Antibody Fv variants against a DUF5753 domain-containing protein from Bradyrhizobium

Target, the Bradyrhizobium DUF5753 domain-containing protein: MIIECFGGGIVRLGEPLDFRRFKLVLHADAAPGTEAWPGITLLDDRDALVSIDLVPTLAGRPDDAGWDQRYAEMVDKAREHGWIDAERHAIRAHVERMS

Starting Fv, numbered sequentially along its heavy (H:) and light (L:) chains: VH: QVQLQQSGPRLVRPSQTLSLTCAISGDSVSSSNVAWSWIRQSPSRGLEWLGRTILLTKWTNDYAVSVKSRITVNPDTSRNQFTLQLNSVTPEDTALYYCARERYRHNSFPTYVDYWGQGTLVTVSS VL: QSALTQPASVSGSPGQSITISCTGTSSDVDWINGVSWYQQHPDKAPKVLLYEATKRPSGVSSRFSGSKSGNTASLTISGLQAEDQADYHCSSNDDNDLIVFGGGTKLTVL

Predicted complex (target, then binder):
């Protein structure tokens, strides 16, 4: 599952049926030094926090009835692995840059 | 450089416990974003992943269904090593045993093995 | 995904490109994004060539590339060399996120 950040503050959900991988991708038009994406906190060049509540609201989310349950299970597994920031209610994600 | 050095017996009798040790240099057994695993190889079954230990919020183990009732993988933080114990062995457990480091990437569950030990050929026979 | 199918053997001549397939039995496509490939020379431990289907670790030649289509991941070796003669293994995760290996492919360089 990919949190795709574009220029103009646009966020989309890519590969929404892959519940085994969670990452953030900064597309070539994204300018993290001068813009922000609501519900996303860039910690540094390599890591970000993504609001747990943001992800189901993104464009690209399937209308599949089982998706919400699978997403909740993914979040529970991430919590088990220590990848949840409980204070911010967010999932830790690796940041990749598209050139 | 990360190096994995294996030790343990090469001959084990049926019904006994196979015990192997993997000493780690260039990394810590307690490192984040890695898991420590055992993999074996035989002509009849090829490569077979056996199990791992990983430090998450606590030490957690995952085991292959085929060996789940007989296997234990333990970290040893004081010696910077981890061990395999396989109980009640039969001749079908004869294989080349590898210890390994699995790399977690992107705070997700794609794991791959980036370092392998030298291998220990273990023969189970009377 | 409980099993990964590879051809038992492939062959090629020096300078050619060859492709080794790794086919899953599940229609679930999330396993293919986690495919890794290993090279194993005789009497040696395996060495990782690719992970996440297409990514190369530092120090691995760009002659090794990965692709995915449907339920099949592929390893391509371009500019085939005599030293590429080895066994090649694919792996991914099963439904419980445990590692599974394919049966392996013996590459012969003619």

All structures and effects on binding are a prediction model's estimates, and none was measured.

Step 1. H:N107F + H:S108Y + H:P110A put two aromatic rings into CDR-H3 and removed a proline. The starting design had no reliable placement on the target, so the old residues' contacts were unknown. The predicted outcome was a loss of binding. The variant could not be placed either, and no single mutation could be blamed.

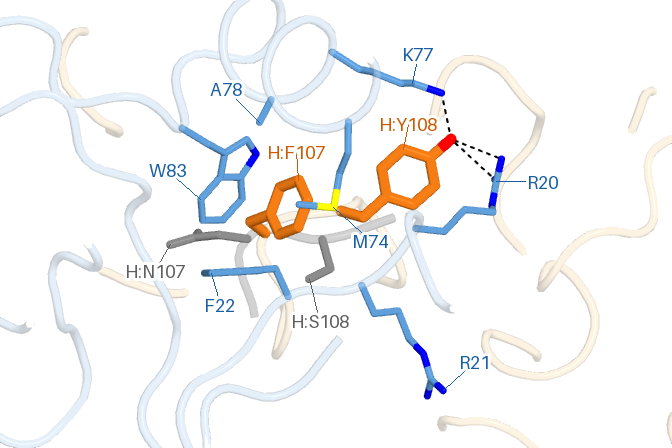
H:N107F and H:S108Y are shown near target R20, F22 and W83, with old side chains gray, new ones orange and target residues blue. Each close-up shows one of several predicted models, with close polar atoms joined by dashes; some don't hold up in repeat predictions, and the text doesn't count them.

Step 2. L:N33L exchanged a CDR-L1 amide, its partners unknown, for a hydrophobic side chain of similar size. The prediction was unfavorable. Leucine cannot form asparagine's side-chain hydrogen bonds, but without a dependable pose their importance remained a guess.

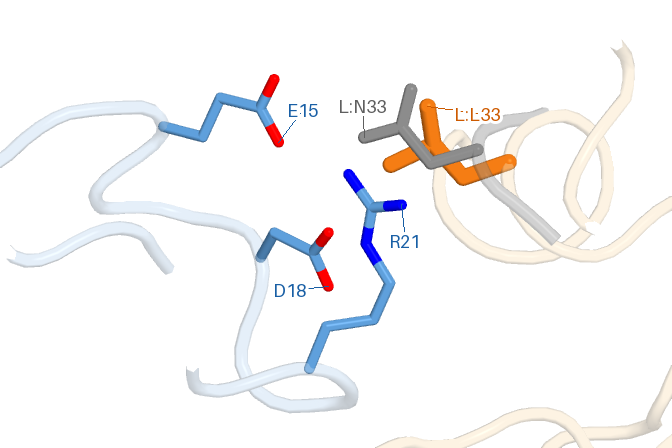
L:N33L is shown with target E15, D18 and R21.

Step 3. H:L56K + H:H106E + L:N33D placed charges in CDR-H2, CDR-H3 and CDR-L1, at positions with no assignable contacts. The computed consequence was weakened binding. The pose stayed uncertain, and the three effects could not be separated.

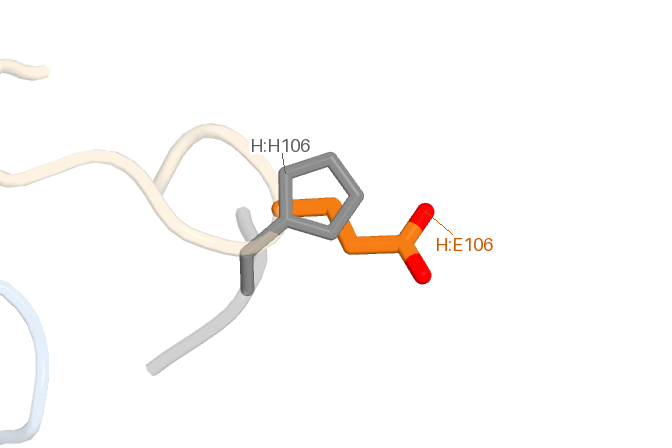
H:H106E is shown with the old binder laid onto the new pose and no target residue near enough to draw.

Step 4. L:N33S, again made in the starting design, shortened the side chain while keeping it polar. The modelled outcome was a loss of binding. No trustworthy contacts emerged, but polarity alone apparently did not replace asparagine.

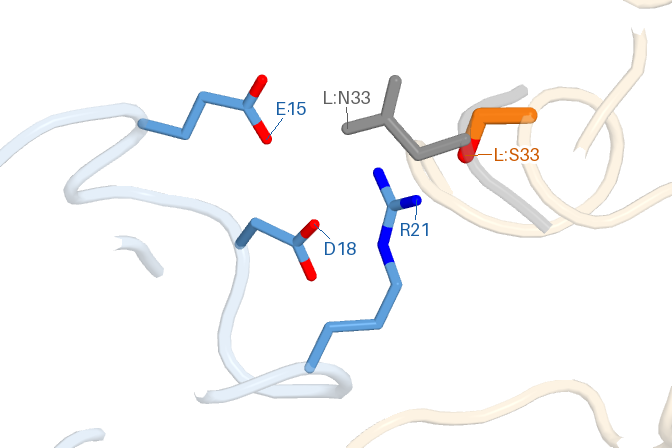
L:N33S is shown beside target E15, D18 and R21.

Step 5. H:T57G + H:H106S + H:F109Y trimmed two side chains and added a hydroxyl to a CDR-H3 ring, all at sites with unknown partners. No real effect was predicted. The pose was still unresolved, so tolerance could not be told from offsetting effects, and the start remained the running best.

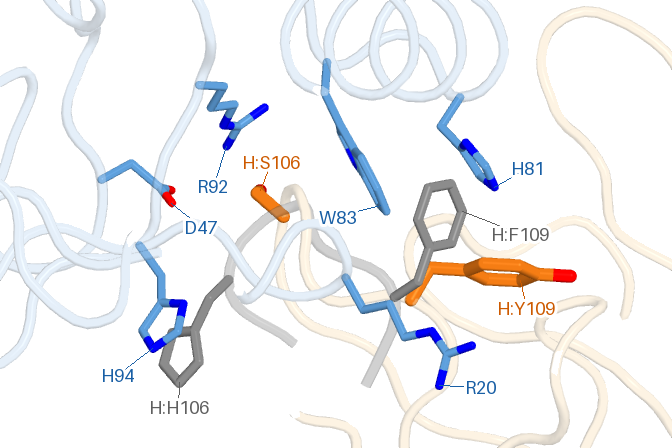
H:H106S and H:F109Y are shown with target R20, H81, W83 and H94, the old binder laid onto the new pose.

Step 6. L:N33D, now made alone, replaced the amide with a carboxylate of nearly the same shape. The expected consequence was weakened binding. Although no contacts could be assigned, the result suggested that matching asparagine's shape was also insufficient.

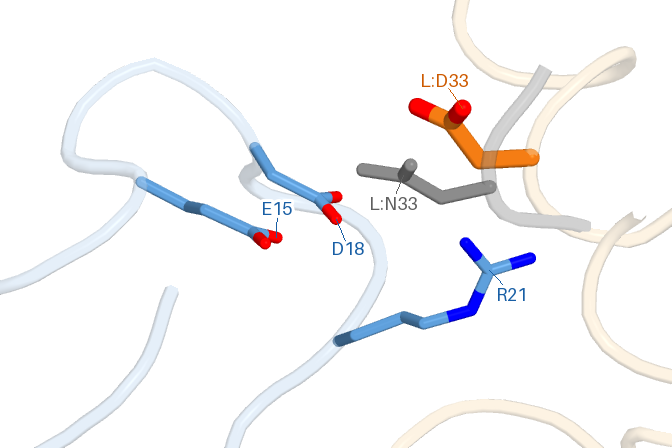
L:N33D is shown near target E15, D18 and R21.

Step 7. L:N33M put a longer, flexible, nonpolar side chain at the same position. The predicted outcome was a loss of binding, with no credible pose to explain it. The start stayed the running best.

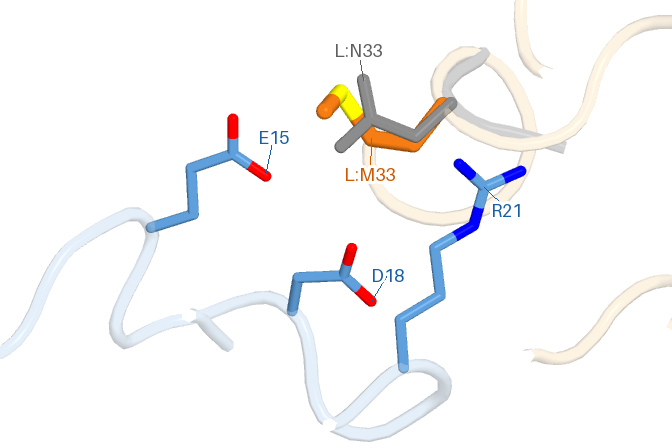
L:N33M is shown alongside target E15, D18 and R21.

Step 8. L:G34Y replaced the neighboring CDR-L1 glycine, which had no side chain to offer the target, with a phenol. The prediction was strongly favorable, and the variant became the running best. The Fv now took a well-defined pose, in which L:Y34 hydrogen-bonded to target D18 and lay against target R20 and R21. Aromatic rings pack well against arginine, and this added surface probably helped settle the Fv on the target loop.

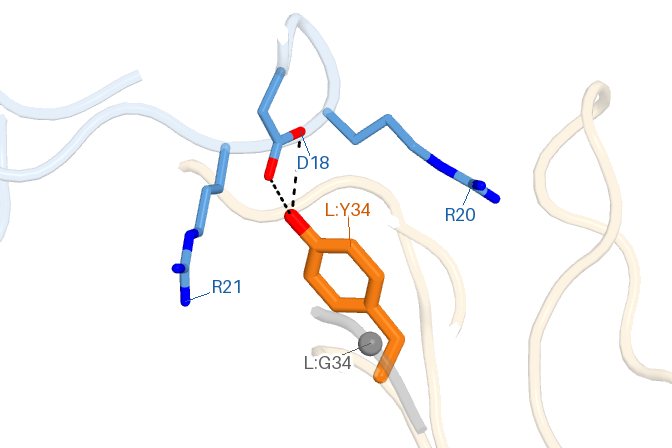
L:G34Y is shown with target D18, R20 and R21.

Step 9. L:Y34F removed the hydroxyl from the tyrosine that bonded to target D18 and touched both arginines. The computed consequence was preserved binding. Phenylalanine still met target R20 and R21, although the bond to D18 was lost, as was one from the L:N93 backbone to R20. The ring therefore seemed to matter more than the hydroxyl. The running best kept tyrosine.

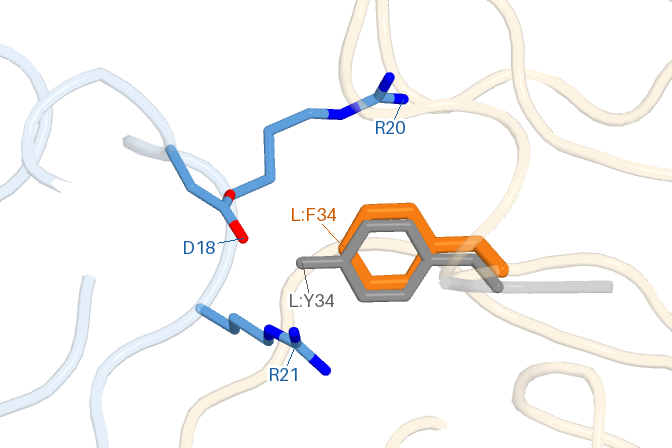
L:Y34F is shown beside target D18, R20 and R21.

Step 10. H:L56Y + L:N33D + L:D97W altered three loops. H:L56 had rested on target E80 and H81, L:N33 had only grazed target E15, D18 and R21, and L:D97 in CDR-L3 had formed salt bridges with target R20 and K77. The modelled outcome was a loss of binding, and the mutations were dropped. In a shifted pose, H:Y56 met target G82, W83 and R92, while L:D33 held no lasting contact. L:W97 bonded to the target R20 backbone and packed against R20, K77, H81 and W83. Losing the salt bridges was a plausible cost, but L:N33D had already been unfavorable alone.

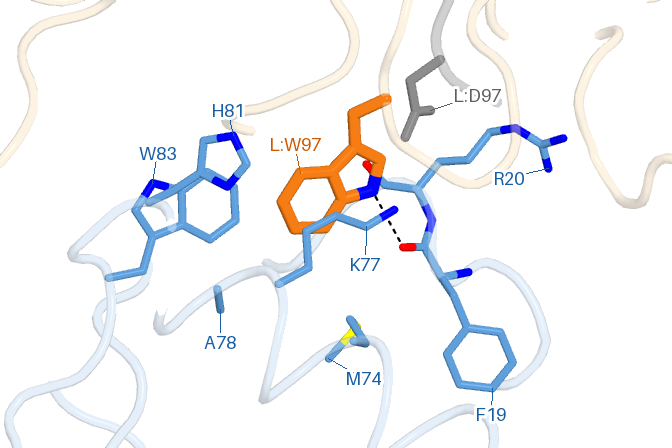
L:D97W is shown with target R20, K77, H81 and W83.

Step 11. L:N33R put a long cation where asparagine had brushed target E15, D18 and R21. The prediction was strongly unfavorable, and the Fv could no longer be placed reliably. Such marginal contacts did not explain why nonpolar, small polar, acidic and basic replacements all fared worse. Asparagine may instead have supported the conformation of CDR-L1.

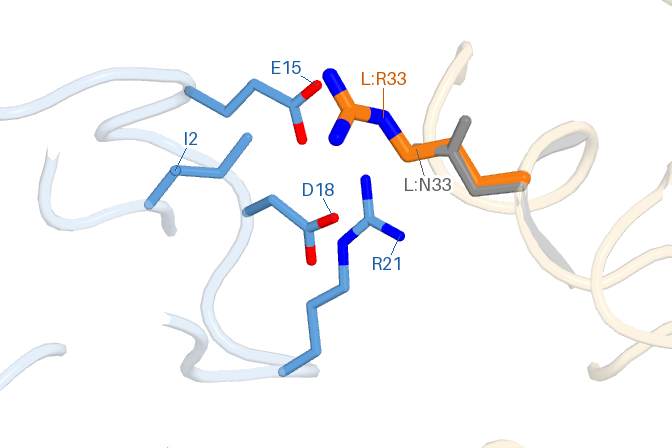
L:N33R is shown near target I2, E15, D18 and R21, the variant laid onto the earlier design's pose.

Step 12. H:R105N + H:N107D + L:D28W changed CDR-H3 and CDR-L1. H:R105 had made no persistent contact, and L:D28 had formed a salt bridge with target R20. H:N107 had paired backbone to backbone with target F22, touched W83 and bonded to the R92 backbone. The predicted consequence was strengthened binding, and all three mutations entered the running best. H:D107 kept the F22 bond and now lay against target K23, while H:N105 and L:W28 had no stable partners. Elsewhere, H:T57 gained a hydrogen bond to the target E80 backbone, and H:S108 met target R21. A more negative CDR-H3 may have suited these basic neighbors, though this step could not apportion credit.

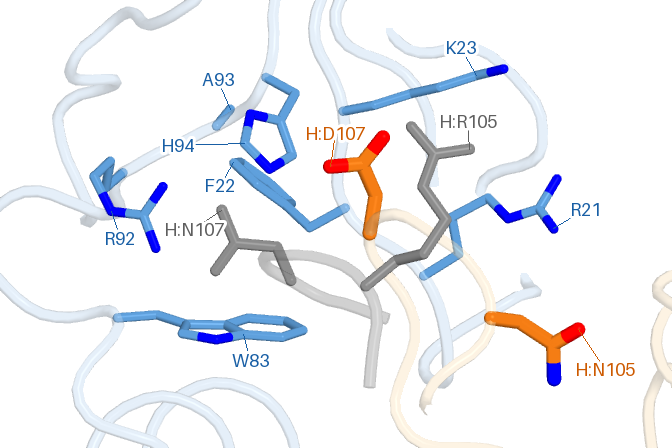
H:N107D and H:R105N are shown with target R21, F22, K23, W83 and R92.

Step 13. H:H106P replaced a CDR-H3 histidine that had leaned on target H94. The computed outcome was a gain in binding, and the mutation was carried forward. Proline made no consistent target contact, so direct packing did not account for the gain. Its ring restricts the backbone and may have held the loop in a shape suited to the site.

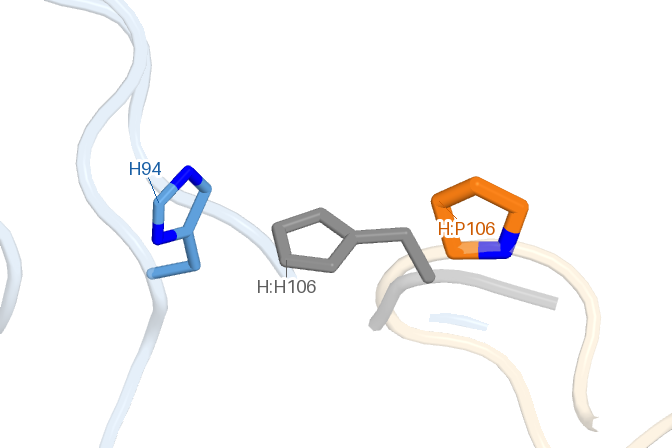
H:H106P is shown with target H94.

Step 14. H:D107N restored the amide where aspartate had shared a backbone hydrogen bond with target F22 and touched K23 and H94. The prediction was strongly unfavorable, so aspartate stayed. H:N107 kept the F22 bond but returned to target W83 and the R92 backbone. The pose shifted, taking H:L56 and H:T57 off target E80 and moving H:Y104 from target H81 to W83. This single change showed that aspartate mattered in the model, at least beside H:P106, probably because its charge near target K23 kept the loop in register.

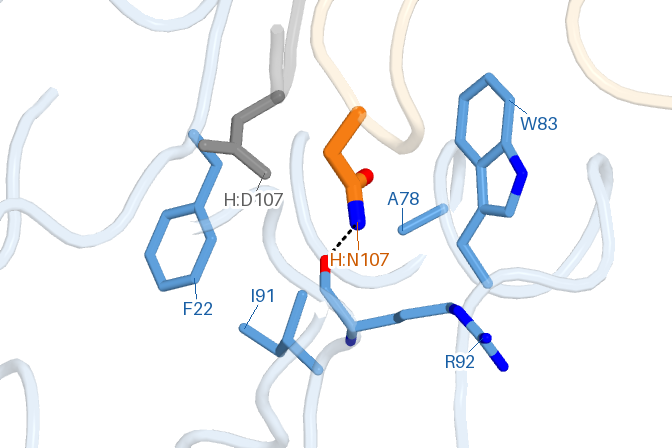
H:D107N is shown near target F22, W83 and R92, the old binder laid onto the new pose.

Step 15. L:W28D restored aspartate in place of a tryptophan that by now rested on target F19 and R70. The expected consequence was preserved binding, and the running best was unchanged. L:D28 regained its salt bridge with target R20, while L:N33 bonded to target D18 and the L:N93 backbone to target R20. These polar contacts apparently offset the lost packing, suggesting that tryptophan had contributed little in step 12.

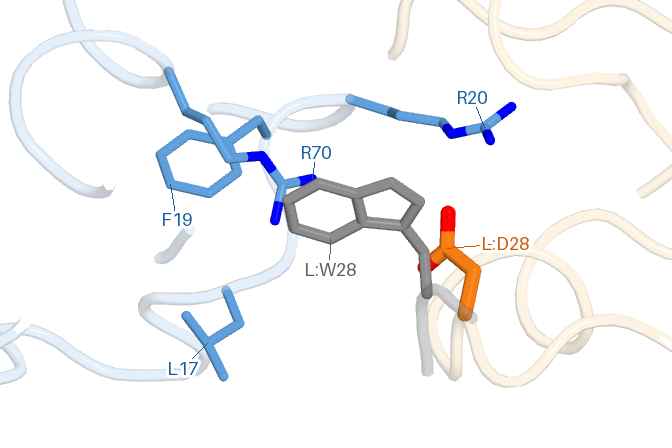
L:W28D is shown with target L17, F19, R20 and R70.

The best design overall came from step 13 and carried H:R105N + H:H106P + H:N107D + L:D28W + L:G34Y. Its interface was modelled with confidence, and its predicted binding was far better than that of the start.

Its sequence was: VH: QVQLQQSGPRLVRPSQTLSLTCAISGDSVSSSNVAWSWIRQSPSRGLEWLGRTILLTKWTNDYAVSVKSRITVNPDTSRNQFTLQLNSVTPEDTALYYCARERYNPDSFPTYVDYWGQGTLVTVSS VL: QSALTQPASVSGSPGQSITISCTGTSSWVDWINYVSWYQQHPDKAPKVLLYEATKRPSGVSSRFSGSKSGNTASLTISGLQAEDQADYHCSSNDDNDLIVFGGGTKLTVL

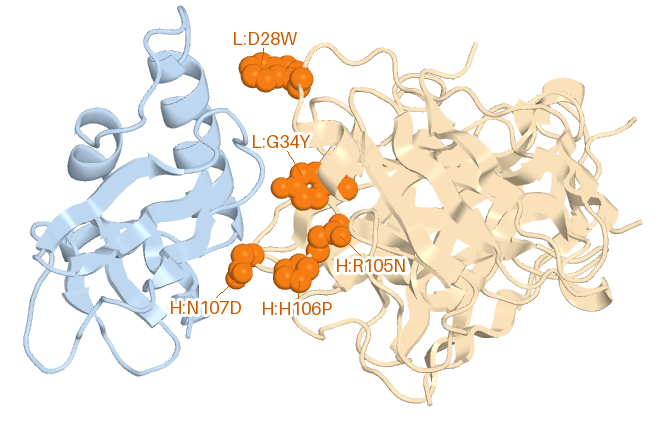
The whole final complex is shown with the target pale blue, the binder pale orange and side chains that differ from the start as orange spheres.

The predictions favored a binder that met the target's basic residues with rings and carboxylates. The clearest preferences were an aromatic ring at L:34 against target R20, either tyrosine or phenylalanine, and aspartate at H:107 beside target K23, preceded by proline at H:106. L:28 accepted tryptophan or aspartate.

Other positions carried the modelled interface but were never varied alone. H:F109 bonded to the target R20 backbone and set its ring among target M74, K77, A78, H81 and W83. H:L56, H:T57 and H:Y104 covered target E80 and H81. Acidic side chains supplied the salt bridges, from L:E52 to target R21, from L:D95 to target R20, and from L:D97 to target R20 and K77.

The predictions disfavored glycine at L:34, the neutral amide at H:107 and every tested replacement of L:N33, however slight its contact with the target. With less certainty, since the mutations came in groups, they also disfavored added aromatic bulk at H:56, H:107, H:108 and L:97.